Q: The target is a STAS domain-containing protein from Actinomycetospora, possibly just one domain of it: MTATFETRALYGPPRPVLVISVIGEIDRTNDDELRRHLHRTAAQRGSESFREQYGCSEPATAVVVDLRGATFVAGNALAFLARERDGTGRPLRLVLGPRGVVRRALAAAGLESDVELYDDVADAVLAEVTPET

The starting minibinder is: SEKEREIKFREEVYKIQKTYLSKLLDEGDKYKKSGDKSEKALKKLEKKLEKIAIEGDEKLEKFAKESGMEDKVSEYFPKFRKDNILFAVQ

Predicted complex (target, then binder):
Amino acid sequence: MTATFETRALYGPPRPVLVISVIGEIDRTNDDELRRHLHRTAAQRGSESFREQYGCSEPATAVVVDLRGATFVAGNALAFLARERDGTGRPLRLVLGPRGVVRRALAAAGLESDVELYDDVADAVLAEVTPET
Amino acid sequence: SEKEREIKFREEVYKIQKTYLSKLLDEGDKYKKSGDKSEKALKKLEKKLEKIAIEGDEKLEKFAKESGMEDKVSEYFPKFRKDNILFAVQ
């Protein structure tokens, strides 16, 4: 019962968008691994050579965490995700099913207002190219 | 008004972008699920992604031209990039 973390980087002016997909369960046995994976991968994607190759004008990396494959996320991991900010200072963009167990756990913990929620990865990535509210 | 035209233009661009980005993501997912990591399978994926990316770019450019918004193309949408999906499957 170990979560796997799959990583994508999506080019998008003005900045790279990192997508981390979580499959399985996140609890105290592996939440440090998620934290380390997020930080390591974001640093790599924000490198000057990556941005030059993909035409990004901004150095900071936006982060999307796709939790649709997560079957359980312990409360301490939910709190970490809600407090974490991507390289732009923006809340992490979480991709959740509309009625999934993780979404209900966020609501029960009172954390929904602390994150940005999306129904699919494409919407979360495209939030970069329509930054106006 | 021109603001209404611009909003409507951006809404249609978003639909096109979402369609083609979703296609790129779906092909990456199929590749990962297949379990075939051979060089032949990777090259096949690259060709699929390139076709999708080109088609998406061409559709966006055509729509911008038809909408009289050619001067706004680089402001409103990035080029689709096959390399983002290839990196994700490594």

A: All structures and outcomes here are computed, and no experiment supports them.

Q: What happens when the binder takes L21N and F87I?

A: The pair is predicted to be severely damaging. Binder L21, on helix 1, rests against target A122, V125 and L126, while F87, in a loop, lies against target R45. The variant has no reliable placement. A polar asparagine probably suits that greasy helical patch poorly, though F87I may contribute.

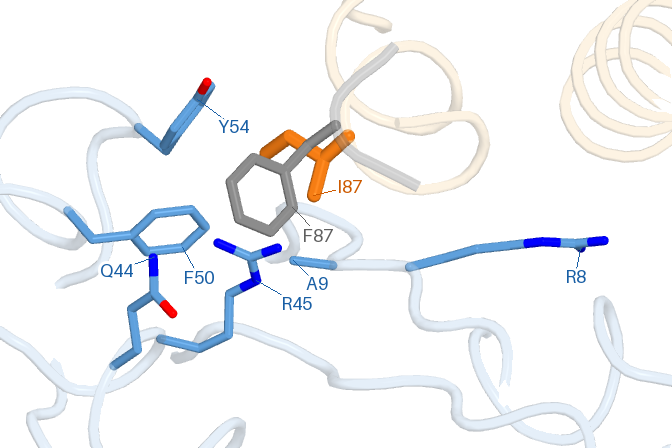
F87I near target R8, A9, R45 and F50, with the old side chain gray, the new one orange and the target blue, as in the other close-ups. Only one of the repeated predictions is pictured each time, with dashes for its possible hydrogen bonds; the discussion ignores those that don't recur across predictions.

Q: From the starting design again, what about E11K, Q17M and E58D?

A: This variant is superior by the score and becomes the baseline. Binder K11 reaches target P131, where glutamate had no steady partner. M17 keeps the glutamine's contact with target L126, offering a more hydrophobic surface, and D58 stays uninvolved. The binder shifts, bringing its Y14 against target V129 while P78 and N84 lose some contact. No single replacement can be credited.

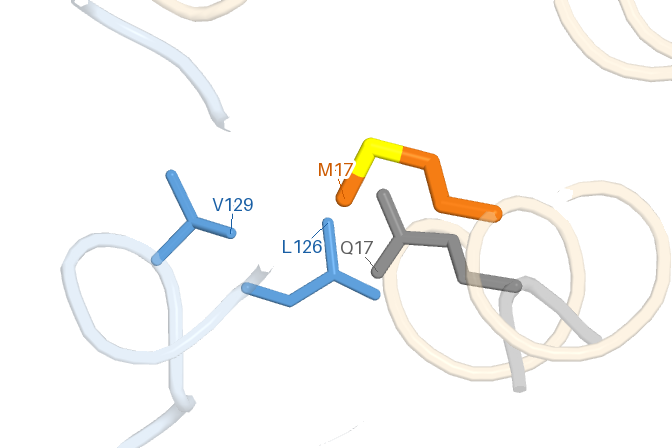
Q17M with target L126 and V129.

Q: How do D29E and N84F fare?

A: They are predicted to be tolerated, with no real gain, so the baseline stands. Binder D29's salt bridge to target R8 fades to a glancing contact with glutamate. N84 only brushes target L10 and Y11, and phenylalanine finds no steady partner. Either the salt bridge matters little, or new contacts from binder I7 and K79 compensate in the shifted pose.

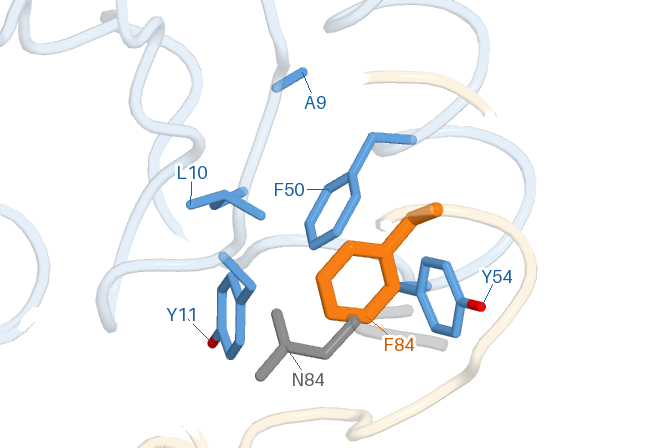
N84F with target A9, L10, Y11, F50 and Y54.

Q: And L25R with F80Y?

A: That is far inferior by the score. Binder L25 nestles against target L10, V121 and A122, whereas F80 has no steady contact. The variant cannot be placed with confidence, plausibly because a long, charged arginine fits badly among nonpolar side chains. An effect of F80Y on the binder's own fold cannot be excluded.

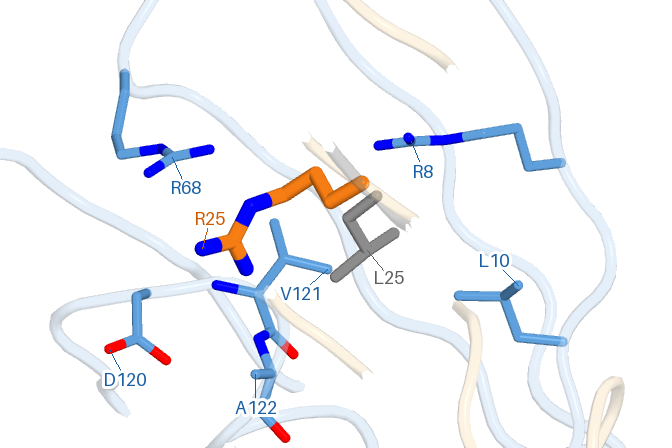
L25R with target R8, L10, V121 and A122.

Q: What do R10W and Y14N do?

A: Together they are predicted to be damaging. Binder Y14 hydrogen-bonds to target D123 and covers L126, V129, T130 and P131, but the small asparagine keeps only V129. Binder R10 lies against target P131, while tryptophan merely grazes V129. Losing the tyrosine's broad ring and its hydrogen bond is a likely cause, though not an isolated one.

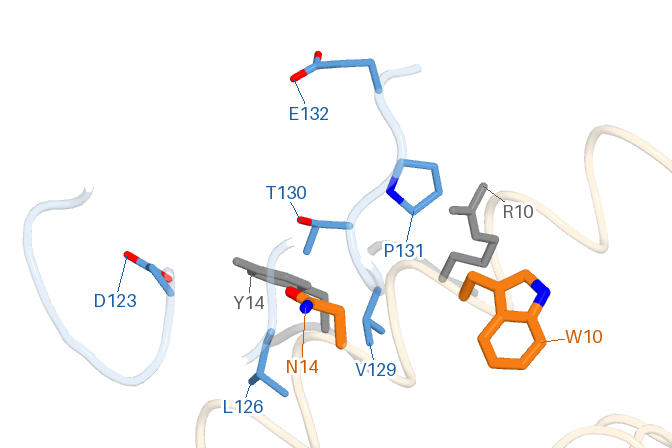
Y14N and R10W with target D123, L126, V129, T130 and P131.

Q: Suppose the replacements are L21R and K32R?

A: The prediction is heavily damaging. No dependable binding arrangement emerges. K32R keeps the positive charge that pairs with target E6, although it sits near the like-charged target R8. L21R seems the harsher change, putting a charge against target A122, V125 and L126.

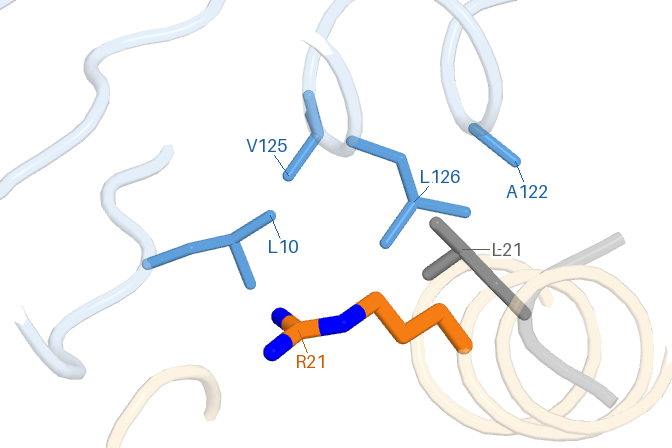
L21R with target L10, A122, V125 and L126.

Q: What comes of D29Y and A88R?

A: They are level with the baseline by the score and are not kept. Binder Y29 gives up the salt bridge to target R8, and R88 loses the alanine's faint contact with target A9 and L10. As the pose adjusts, binder F87 moves from target A9 to R8. Again the D29 salt bridge looks dispensable.

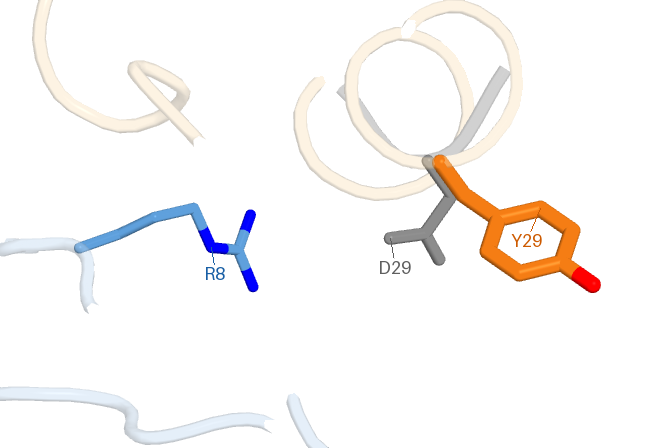
D29Y with target R8.

Q: How about M17V and K18E?

A: This round is far inferior by the score. Binder K18 forms salt bridges with target D120 and D123, and M17 leans on target L126. The model cannot settle on a pose for the variant. Glutamate would be expected to repel both aspartates, and the shorter valine may also cover L126 less well.

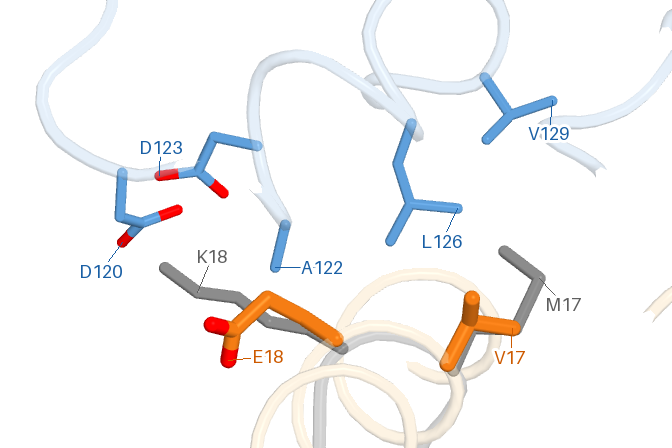
K18E and M17V with target D120, D123 and L126.

Q: And K11M, K18H and F77I together?

A: They are predicted to be very damaging. The baseline has binder K11 on target P131, F77 on target V129 and K18 at the two aspartates, while the variant has no trustworthy placement. Histidine is shorter than lysine and mostly neutral, so it probably cannot maintain the salt bridges, but any of these replacements could contribute.

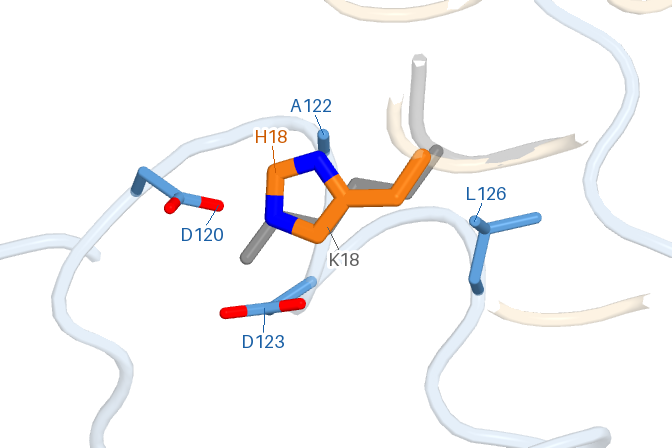
K18H with target D120, A122, D123 and L126.

Q: What is the result of Y76L and A88P?

A: The pair is predicted to be advantageous and forms the new baseline. On binder helix 3, leucine settles against target P13, which the tyrosine only skimmed, a sensible pairing of nonpolar groups. P88 has no steady contact but may stiffen its loop. The pose moves, so binder R10 hydrogen-bonds to the backbone of target E128 and binder R81 meets target Q53. The gain comes despite losing the D29 salt bridge and binder F87's contact with target A9.

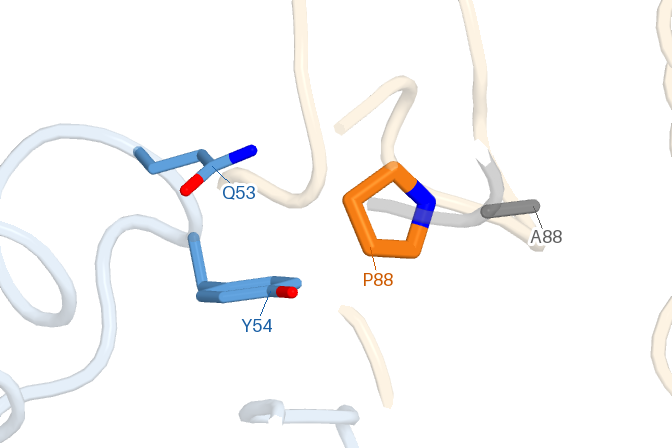
A88P with target Q53 and Y54.

Q: Where do K79N and V89P lead?

A: To a design that is superior by the score, so both are carried forward. Binder K79 lies against target Y54, whereas asparagine only brushes F50 and Y54, and position 89 has no steady contact before or after. These local contacts do not explain the gain. It may come from the accompanying shift, which brings binder R10 onto target V129 and binder L21 onto target L10, while R81 leaves target Q53.

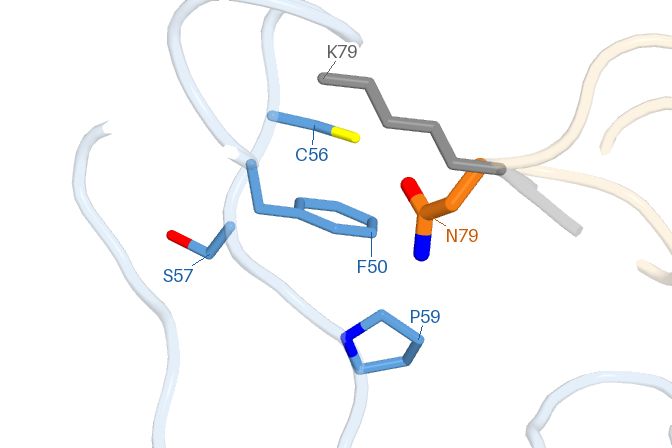
K79N with target F50, C56, S57 and P59.

Q: What about M17I and F77L?

A: By the score, they are greatly inferior. Binder M17 spans target P13 and L126, but isoleucine retains only L126. Binder F77 sits against target Y11 and P13, and leucine holds neither. The pose also changes, costing binder R10 its hydrogen bonds to the backbone of target E128 and V129. Being hydrophobic is apparently not enough here, as reach and shape seem to count too.

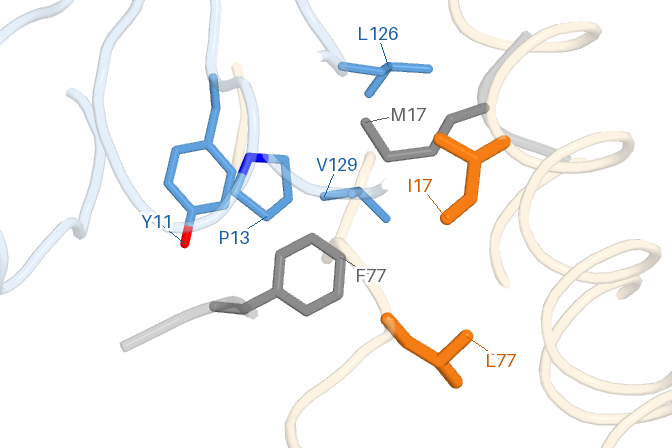
M17I and F77L with target Y11, P13, L126 and V129.

Q: How does the binder respond to V13S, L21H and L76K?

A: The combination is predicted to be strongly damaging. It leaves no credible pose. In the baseline, binder V13 touches target V129, L21 fits against target L10, A122, V125 and L126, and L76 rests on target P13 while its backbone hydrogen-bonds to target Y11. Each replacement makes a nonpolar contact more polar, so the blame cannot be divided.

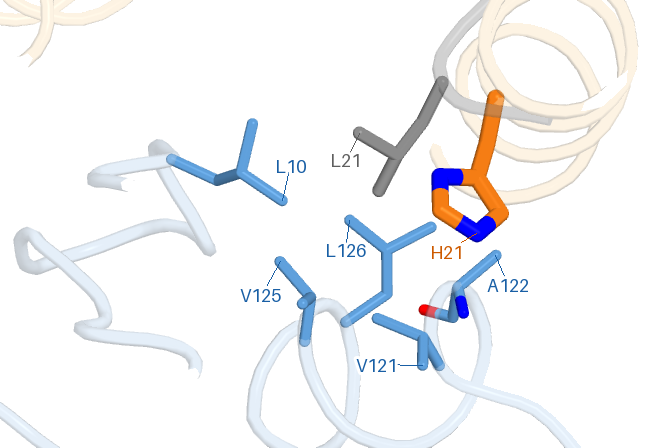
L21H with target L10, A122, V125 and L126.

Q: And K18I with L76I?

A: That variant is much inferior by the score. Its position on the target is unresolved. Isoleucine at binder position 18 cannot form salt bridges with target D120 and D123. L76I looks milder, though its branching could disturb the helix or the fit against target P13.

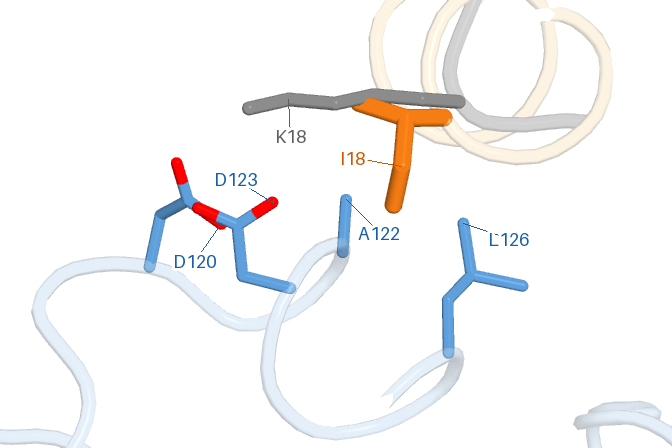
K18I with target D120, A122, D123 and L126.

Q: What follows from K18V, F80A and P89E?

A: They are predicted to be severely damaging. No convincing complex forms in the model. Binder F80 and P89 have no steady target contacts, which points toward the loss of K18's charge beside target D120 and D123. The other two could still alter the binder's own shape.

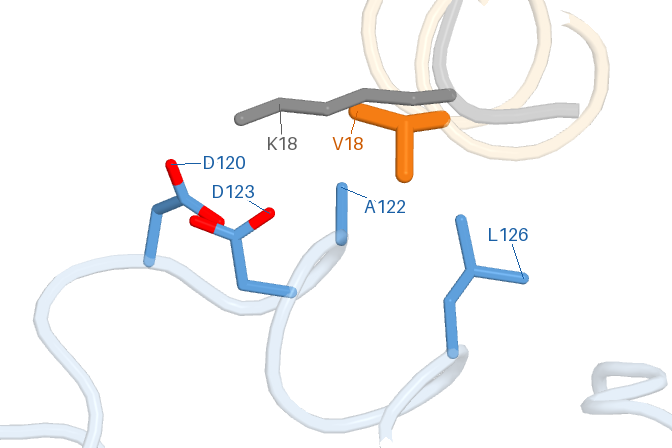
K18V with target D120, A122, D123 and L126.

Q: What about K18F and P89A?

A: These are far inferior by the score. The pose is again uncertain. Binder P89 has no steady partner, and phenylalanine at position 18 offers bulk but no charge to the target's aspartates. Every variant lacking K18 fares very poorly, which suggests the lysine matters, although it is never replaced alone.

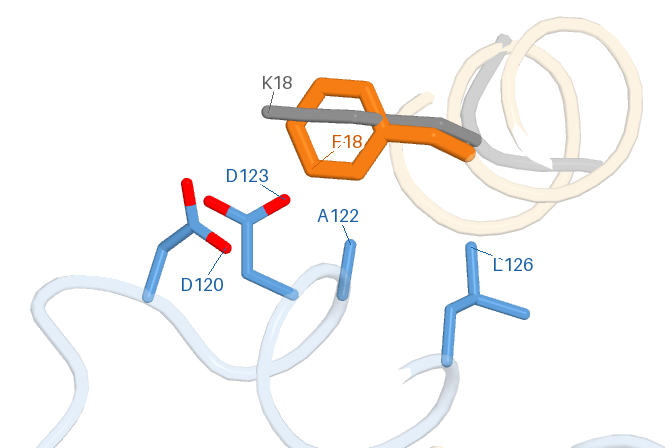
K18F with target D120, A122, D123 and L126.

Q: Which design is best overall?

A: The baseline from the K79N and V89P round, which also carries E11K, Q17M, E58D, Y76L and A88P. It is far superior to the start by the score, with a confidently predicted interface: SEKEREIKFRKEVYKIMKTYLSKLLDEGDKYKKSGDKSEKALKKLEKKLEKIAIEGDDKLEKFAKESGMEDKVSELFPNFRKDNILFPPQ

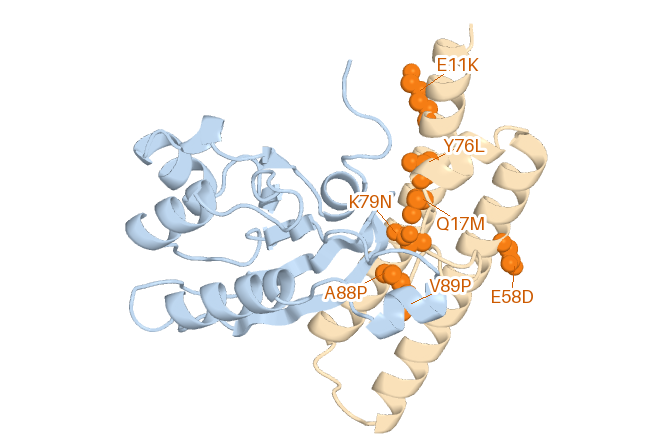
The whole final complex, with the target pale blue, the binder pale orange and side chains that differ from the start as orange spheres.

Q: So what does this target want from a binder?

A: The predictions favor a helix that lays nonpolar side chains along target V121, A122, V125 and L126, with leucines at binder positions 21 and 25. Beside them, they favor lysine at 18 for target D120 and D123, and tyrosine at 14 to hydrogen-bond to D123 and cover L126 and V129. Binder M17, L76 and F77 gather around target P13, while R10 and V13 hold the loop at target V129, and K32 pairs with target E6.

Binder positions 29, 84 and 88 appear more forgiving. The predictions argue against polar or charged residues at 21 and 25, removing the charge at 18, and shrinking 14, 17 or 77, with the caution that each of these lessons comes from replacements made in combination.